Student: The target is the catalytic subunit of molybdopterin synthase from Pseudomonadota.

Target sequence: MKEFNITPNIVSLQSISAMVENNGIGARSVFEGIVRNTNDGHEVKKLEYECYESLAIKEGDQILDEAIEKFDLIDAFCVHRVGTLEIGETAVIVVTTSGHRDQSFKGCRYIIDEVKVRVPIWKKEHYADGETEWLKGAG

Starting minibinder: GREERRQAKLRKHYETAGPMHADVDQIGEHAGTFSEEDVAELDAFVQKIYARMVAEVEAEFAQ

This is the structural model for those sequences.
């Protein structure tokens, strides 16, 4: 299975666990990007994510294709949330499956690193002092 | 004063717009699927974010 998605809805690992059955899977790796209460010394209250969805999906699909080919993945999944997120909510989930663990680890890392660089996602951080800042980057 | 705070917020948002457009240029350099037209659409998208930031400041100080 390969899917890159952008959603305003709450995301969870439970929706990922319903992925396609495959008896060749010997490993699954999961990355969750979670909203923290601090960033670079600032106390963060919430995040807002903005994304140019059509181009994000276009580039995201290509990133997943690359990861599958480079690391012999069976499944590659990425979902990034948009809209307003509270502290502790999940902003992004990456799931990779493969025959052996090393492939899934490397594939998972590749996907999140490339998404952060290549996919048009920006976030607005809201700080405890009432100030805000727009930053480039998933997760 | 109030006008000084308004101008400070507008200046901060103006200074944010340049880095956001530079981010679009970086995406265009690293993305494998984007045409020049796609990059122009991203520039327009960032400009809309900037326009919204300005509108939020104007709304805050209109009361």
């Amino acid at each position: 299975m390969k899917e890159f998605n952008i959603t305003p809805n709450i995301v969870s690992l439970q929706s990922i666990s319903a992925m396609v059955e495959n008896n060749g899977i010997g490993a699954r790796s999961v990355f969750e990007g979670i909203v923290r209460n601090t960033n670079d010394g600032h106390e963060v209250k919430k995040l807002e994510y903005e994304c140019y969805e059509s181009l994000a999906i276009k580039e995201g699909d290509q990133i997943l294709d690359e990861a599958i080919e480079k690391f012999d993945l069976i499944d590659a999944f990425c979902v990034h949330r948009v809209g307003t997120l509270e502290i502790g909510e999940t902003a992004v989930i990456v799931v990779t499956t493969s025959g052996h663990r090393d492939q899934s680890f490397k594939g998972c890392r590749y996907i999140i690193d490339e998404v952060k660089v290549r996919v048009p996602i920006w976030k607005k951080e809201h700080y405890a002092d009432g100030e805000t800042e727009w930053l480039k980057g998933a997760g | 004063g109030r006008e000084e705070r308004r101008q400070a917020k507008l200046r901060k948002h103006y200074e944010t717009a340049g880095p956001m457009h530079a981010d679009v240029d970086q995406i265009g350099e690293h993305a494998g699927t984007f045409s020049e037209e796609d990059v122009a659409e991203l520039d327009a998208f960032v400009q809309k974010i900037y326009a919204r930031m300005v509108a939020e400041v104007e709304a805050e100080f209109a009361q």

Tutor: The structures here are computed models, so every effect on binding is a prediction rather than a measurement.

Student: In the binder's second helix, Phe45 lies against the target's Glu50, Cys51, Tyr52 and Trp122. What does Phe45Ile do?

Tutor: The variant is predicted to bind much worse, and the starting design remains the parent sequence. No reliable bound arrangement emerges. Isoleucine is hydrophobic too, but it probably cannot cover the surface that a broad, flat ring does.

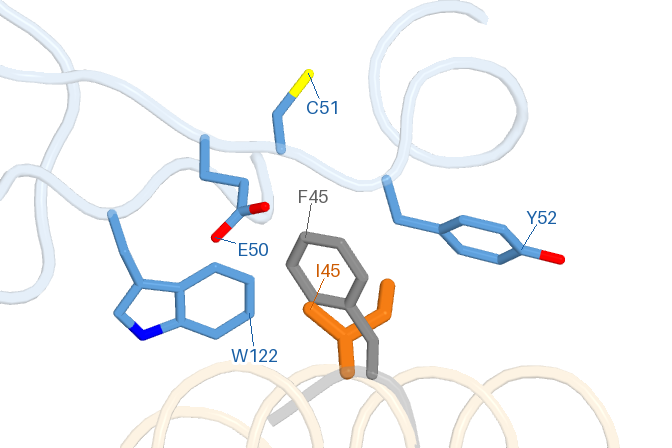
Phe45Ile near the target's Glu50, Cys51, Tyr52 and Trp122, with the old side chain gray, the new one orange and target residues blue. Here and below, any dashes link polar atoms that lie close in one sampled model; the text goes by what most predictions agree on, which may be fewer bonds.

Student: Ala31, in the binder's loop, touches the target's Glu59. What about Ala31Asn?

Tutor: Predicted affinity is far lower, so alanine stays. The model cannot place this variant with confidence, but a larger, polar side chain may crowd the spot or alter the loop's shape.

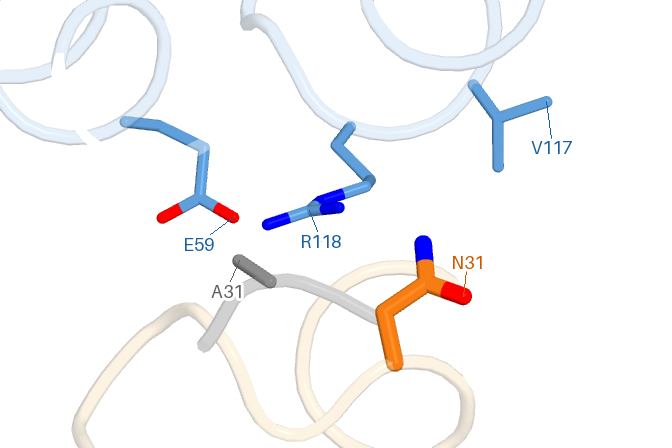
Ala31Asn laid onto the parent's pose, with the target's Glu59, Val117 and Arg118.

Student: Next along the loop, Gly32 makes a backbone hydrogen bond to the target's Glu59. How does Gly32Lys fare?

Tutor: It is a better predicted binder and becomes the parent sequence. The backbone bond survives, and the lysine reaches the target's Gln62 and Arg118. The gain plausibly comes from that added contact, or from a less flexible loop.

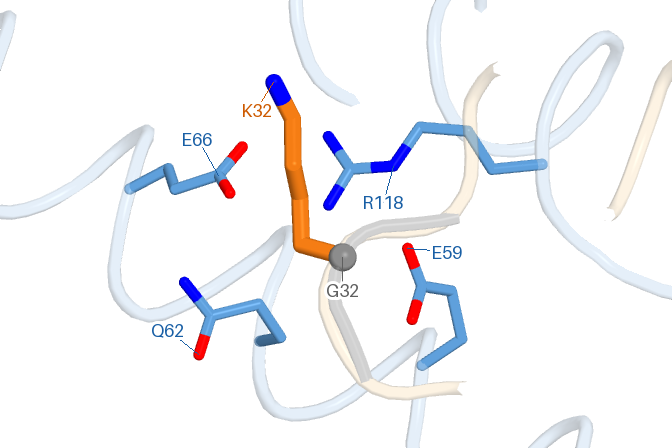
Gly32Lys with the target's Glu59, Gln62, Glu66 and Arg118.

Student: Lys12, in the binder's first helix, forms a salt bridge with the target's Glu131. And Lys12Arg?

Tutor: Predicted affinity is about the same, and the mutation is not kept. Arginine makes the same bridge. Elsewhere, the binder's Lys32 pairs with the target's Glu66 and stops resting against Arg118, though it stays near that residue's like charge.

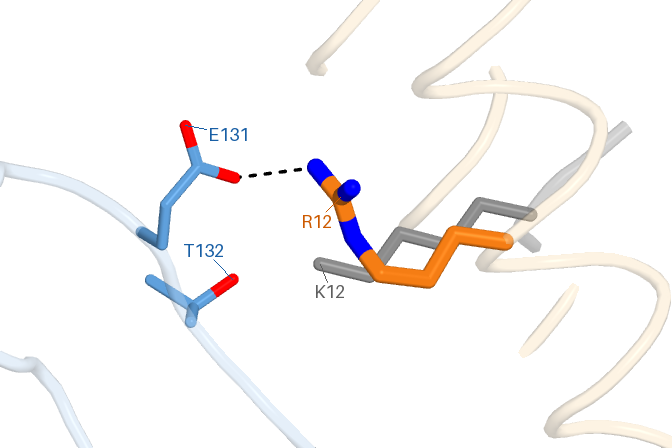
Lys12Arg with the target's Glu131 and Thr132.

Student: Leu42, in the binder's second helix, nestles against the target's Tyr52, Leu55 and Pro120. What happens with Leu42Phe?

Tutor: This is a much poorer predicted binder, so leucine stays. The complex has no dependable modelled arrangement. My inference is that this hydrophobic site fits leucine closely and lacks room for a rigid ring.

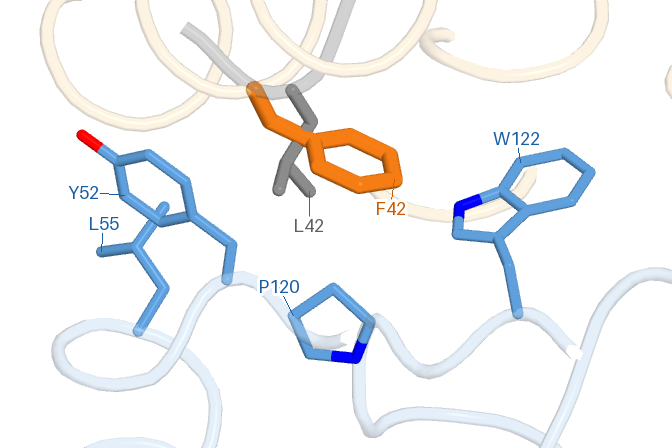
Leu42Phe with the target's Tyr52, Leu55, Pro120 and Trp122.

Student: The binder's neighboring Glu41 leans on the target's Tyr52 and hydrogen-bonds to it. What does Glu41Ala do?

Tutor: It is predicted to bind about as well, and the parent sequence stands. Alanine still touches the tyrosine but cannot make the hydrogen bond, which suggests that bond contributes little.

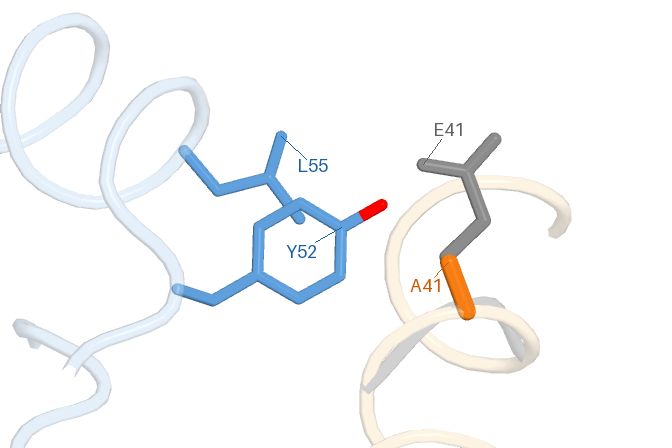
Glu41Ala with the target's Tyr52 and Leu55.

Student: And Glu41Asp, a shorter acid in place of that glutamate bonded to the target's Tyr52?

Tutor: Predicted affinity hardly moves, so glutamate remains. Aspartate also keeps the contact and loses the bond, while the binder's Lys32 sits near the target's like-charged Arg118. With alanine doing as well, neither length nor charge seems important at position 41.

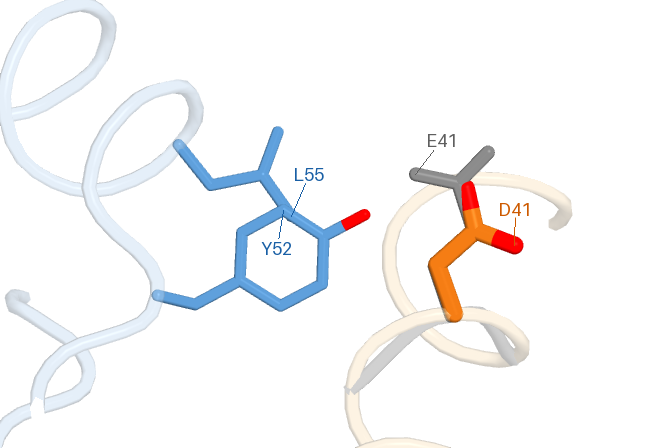
Glu41Asp with the target's Tyr52 and Leu55.

Student: Back at the binder's Lys12, what if Lys12His replaces the partner of the target's Glu131?

Tutor: The variant is a comparable predicted binder and is not carried forward. Histidine loses the salt bridge and only grazes the target's Thr132. The bridge therefore looks dispensable, perhaps because water competes well for exposed charges.

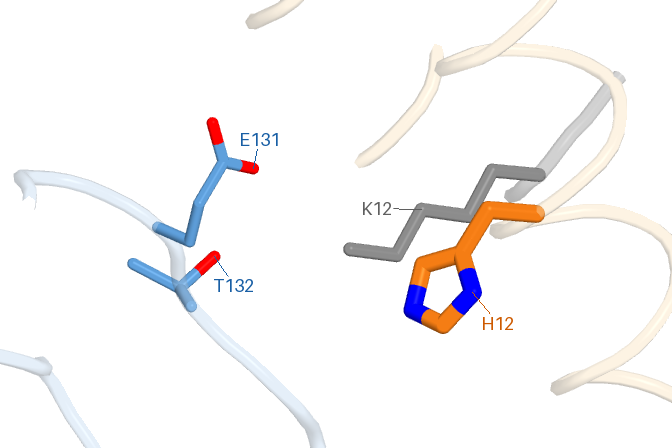
Lys12His with the target's Glu131 and Thr132.

Student: Asp23, in the binder's first helix, hydrogen-bonds to the target's Trp122 and lies against both it and Lys136. How about Asp23Trp?

Tutor: It is predicted to bind worse, so aspartate stays. The new ring spreads across the target's Lys116, Val117, Trp122, Lys136 and Gly137 and bonds to the backbone of Ile121. The binder also gains contacts from Thr16, Gln26 and Lys32, to the target's Trp134, Lys136 and Glu66 respectively. But the hydrogen bond to Trp122 disappears, and the binder's Ile27 loses touch with Trp122 and Lys136. Those losses may outweigh all the additions.

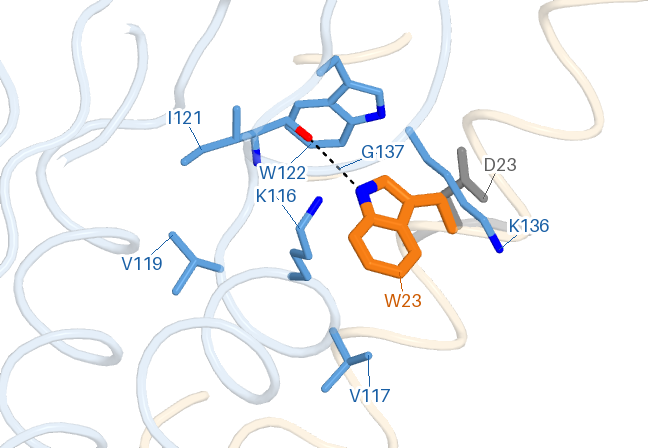
Asp23Trp with target residues including Lys116, Val117, Ile121, Trp122 and Lys136.

Student: What does Asp23Glu do at that same spot beside the target's Trp122 and Lys136?

Tutor: Predicted affinity is essentially unchanged, and the parent sequence is retained. Glutamate lies less against Trp122 but preserves the hydrogen bond to it and the contact with Lys136. Both acids can accept a bond from the tryptophan ring, which may be what this position needs.

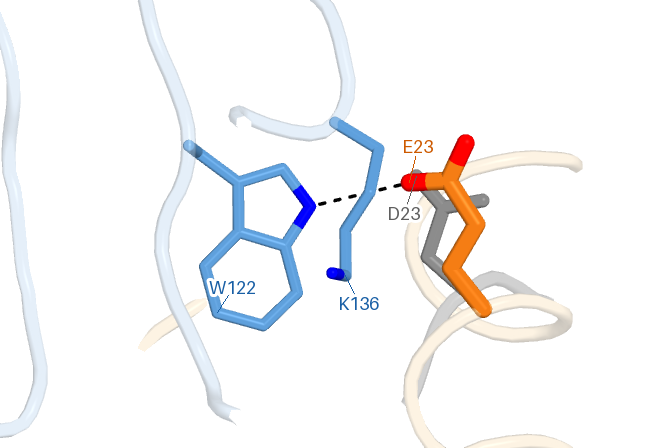
Asp23Glu with the target's Trp122 and Lys136.

Student: Gln7, early in the binder's first helix, has no lasting contact with the target. What about Gln7Leu?

Tutor: It is predicted to bind similarly and is set aside. Leucine makes no lasting contact either, so the added hydrophobic surface apparently finds no partner.

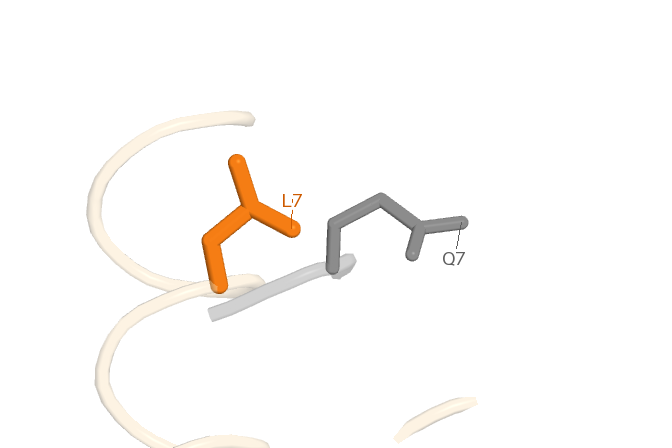
Gln7Leu, with no target residue close enough to draw.

Student: Asp43, in the binder's second helix, also lacks a stable contact with the target. How does Asp43His fare?

Tutor: Predicted affinity is higher, and this variant becomes the parent sequence. Histidine does not engage the target either, so the contacts do not explain the gain. An effect on the binder's own helix or charge is possible.

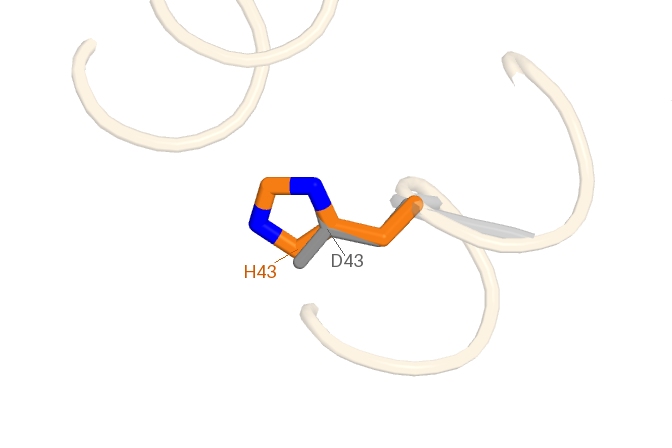
Asp43His, with no target residue near enough to show.

Student: His30, at the end of the binder's first helix, rests on the target's Val117. And His30Asn?

Tutor: There is no real change in predicted affinity, so histidine stays. Asparagine only brushes the target's Glu59, Val117 and Arg118, while the binder's Thr16 meets the target's Trp134. The histidine's contact seems not to be essential.

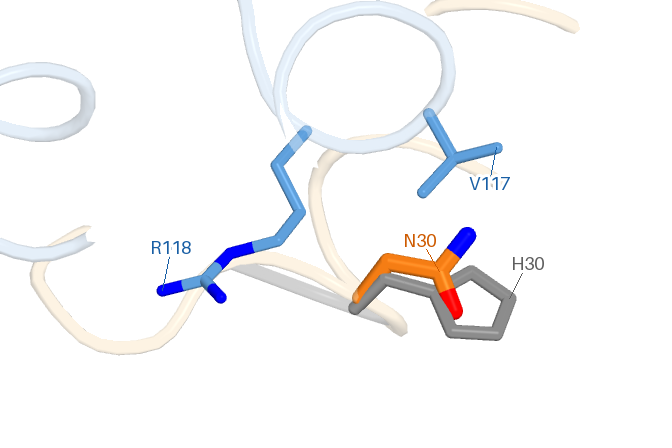
His30Asn with the target's Val117 and Arg118.

Student: With His43 in the binder, Glu41 still touches and hydrogen-bonds to the target's Tyr52. What does Glu41Ala do now?

Tutor: It is an equivalent predicted binder and is not adopted. Alanine keeps the contact without the bond, and the binder's Thr16 again reaches the target's Trp134. Position 41 appears tolerant in both backgrounds.

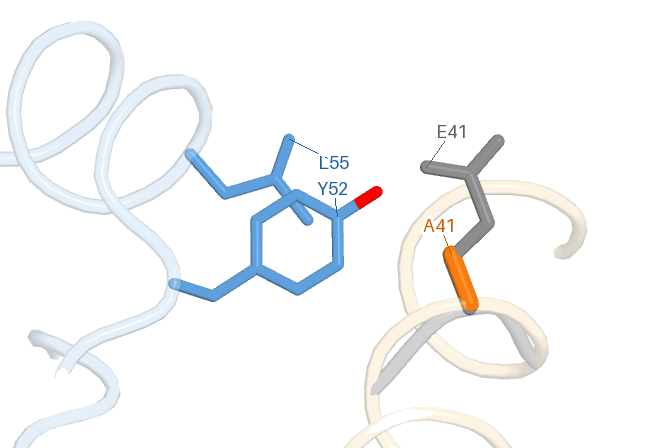
Glu41Ala in the His43 background, with the target's Tyr52 and Leu55.

Student: His13, in the binder's first helix, makes no persistent contact with the target. What happens with His13Ala?

Tutor: The variant is predicted to bind better and becomes the parent sequence. Alanine makes no such contact either, though the binder's Thr16 settles against the target's Trp134. That contact also appears in variants that bring no gain, so it is not a sufficient explanation. Alanine favors helices and may steady this one.

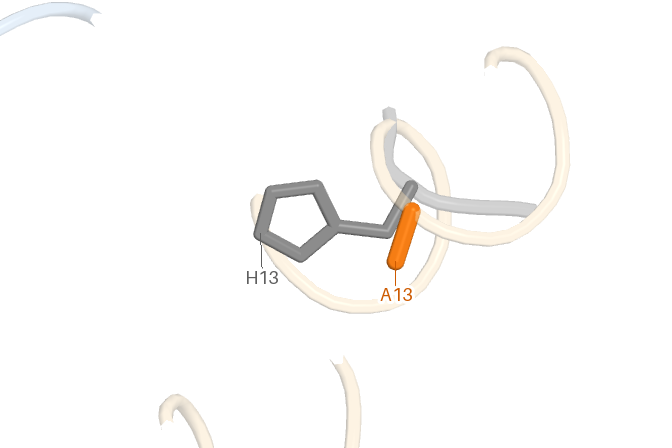
His13Ala, with no target residue within drawing range.

Student: Further along that helix, Met20 lies against the target's Trp122 and Trp134. What about Met20Ile?

Tutor: Predicted affinity is far lower, and methionine stays. Isoleucine touches Trp122 but not Trp134, and the binder's Val46 loses its own contact with Trp122. A long, flexible side chain can probably span the rings, whereas a shorter, branched one falls short and disturbs its neighbors.

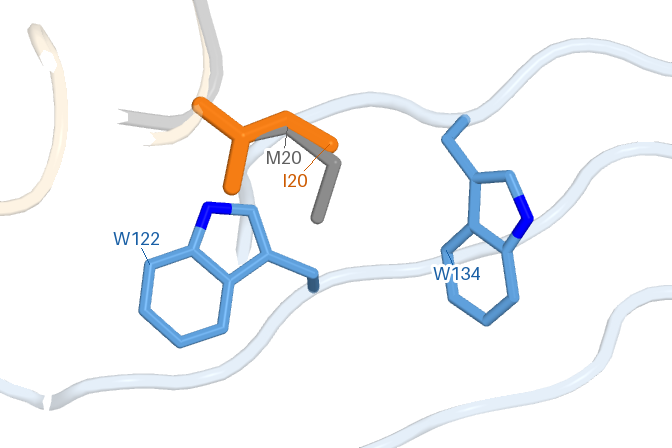
Met20Ile with the target's Trp122 and Trp134.

Student: The binder's Phe45 still covers the target's Glu50, Cys51, Tyr52 and Trp122. How does Phe45Ile fare in the present parent sequence?

Tutor: It is a much poorer predicted binder, so phenylalanine is retained. Once more the model finds no convincing placement. The gains elsewhere apparently cannot make up for losing this ring.

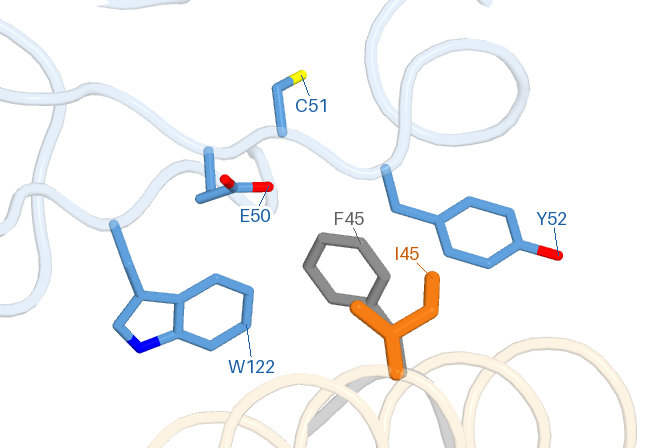
Phe45Ile laid onto the parent's pose, with the target's Glu50, Cys51, Tyr52 and Trp122.

Student: Thr33, in the binder's loop, makes backbone hydrogen bonds to the target's Lys58 and Glu59. It also touches Lys58 and Gln62, and its side chain bonds to Glu59. What does Thr33Asn do?

Tutor: It is predicted to bind worse, so threonine stays. Asparagine keeps the backbone bonds and the close contacts, but its side chain bonds to Gln62 instead of Glu59. The binder's Phe34 loses contact with the target's Pro120, and the binder's Glu41 no longer leans on Tyr52. Threonine's bond to Glu59 may hold the loop so that these residues sit properly.

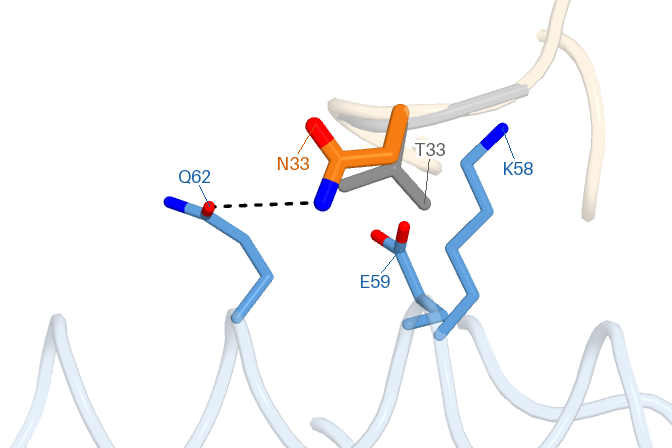
Thr33Asn with the target's Lys58, Glu59 and Gln62.

Student: The binder's Lys32 touches the target's Gln62 and bonds through its backbone to Glu59. What about reverting it with Lys32Gly?

Tutor: Predicted affinity is lower, and lysine is kept. Glycine retains the backbone bond but loses Gln62. This mirrors the forward mutation and suggests that the side chain itself helps.

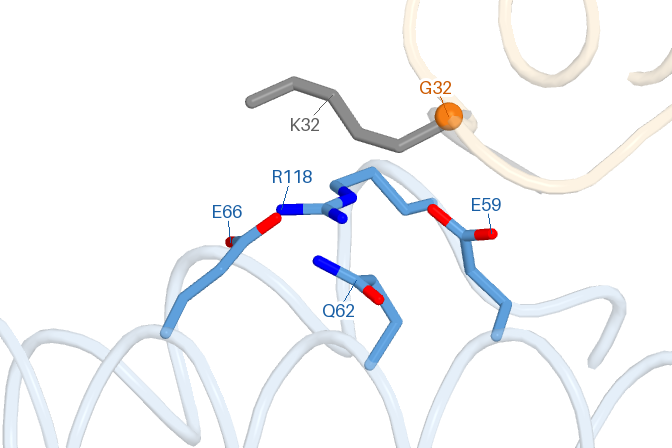
Lys32Gly with the target's Glu59, Gln62, Glu66 and Arg118.

Student: Which design comes out best overall?

Tutor: The one carrying His13Ala, Gly32Lys and Asp43His. It is predicted to bind much better than the starting design, and its interface is modelled with confidence.

Final sequence: GREERRQAKLRKAYETAGPMHADVDQIGEHAKTFSEEDVAELHAFVQKIYARMVAEVEAEFAQ

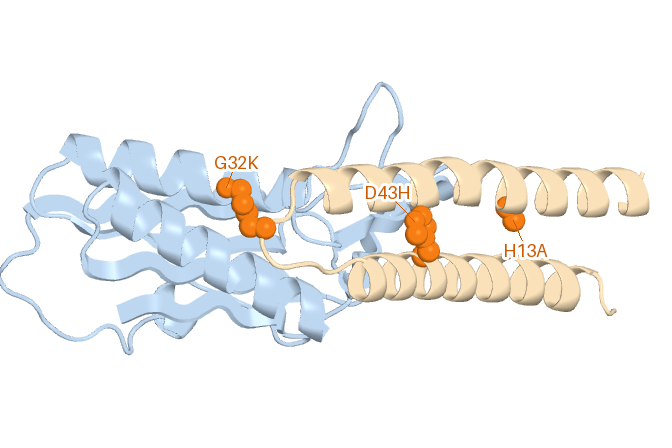
The final complex, with the target pale blue, the binder pale orange and the side chains that differ from the start as orange spheres.

Student: So what does this target want from a binder?

Tutor: The predictions favor closely fitted hydrophobic side chains over the target's Tyr52, Leu55, Pro120, Trp122 and Trp134. In the binder, that means an aromatic ring at 45, leucine at 42 and a long, flexible methionine at 20. The binder's Val24, Ile27, Phe34, Val46, Ile49 and Met53 also cover this surface, though no mutation tests them.

Against the target's Lys58, Glu59 and Gln62, they favor a binder loop with a small Ala31, a Lys32 that reaches Gln62 and a Thr33 that bonds to Glu59. At binder position 23, either acid serves to accept a hydrogen bond from the target's Trp122. Binder positions 7, 12, 30 and 41 tolerate the mutations tried, while Ala13 and His43 improve predicted affinity without steady target contacts.

The predictions argue against isoleucine at binder positions 20 and 45, phenylalanine at 42, tryptophan at 23, asparagine at 31 or 33, and glycine at 32. On this surface, a side chain's shape appears to matter more than simply being hydrophobic or touching more of the target.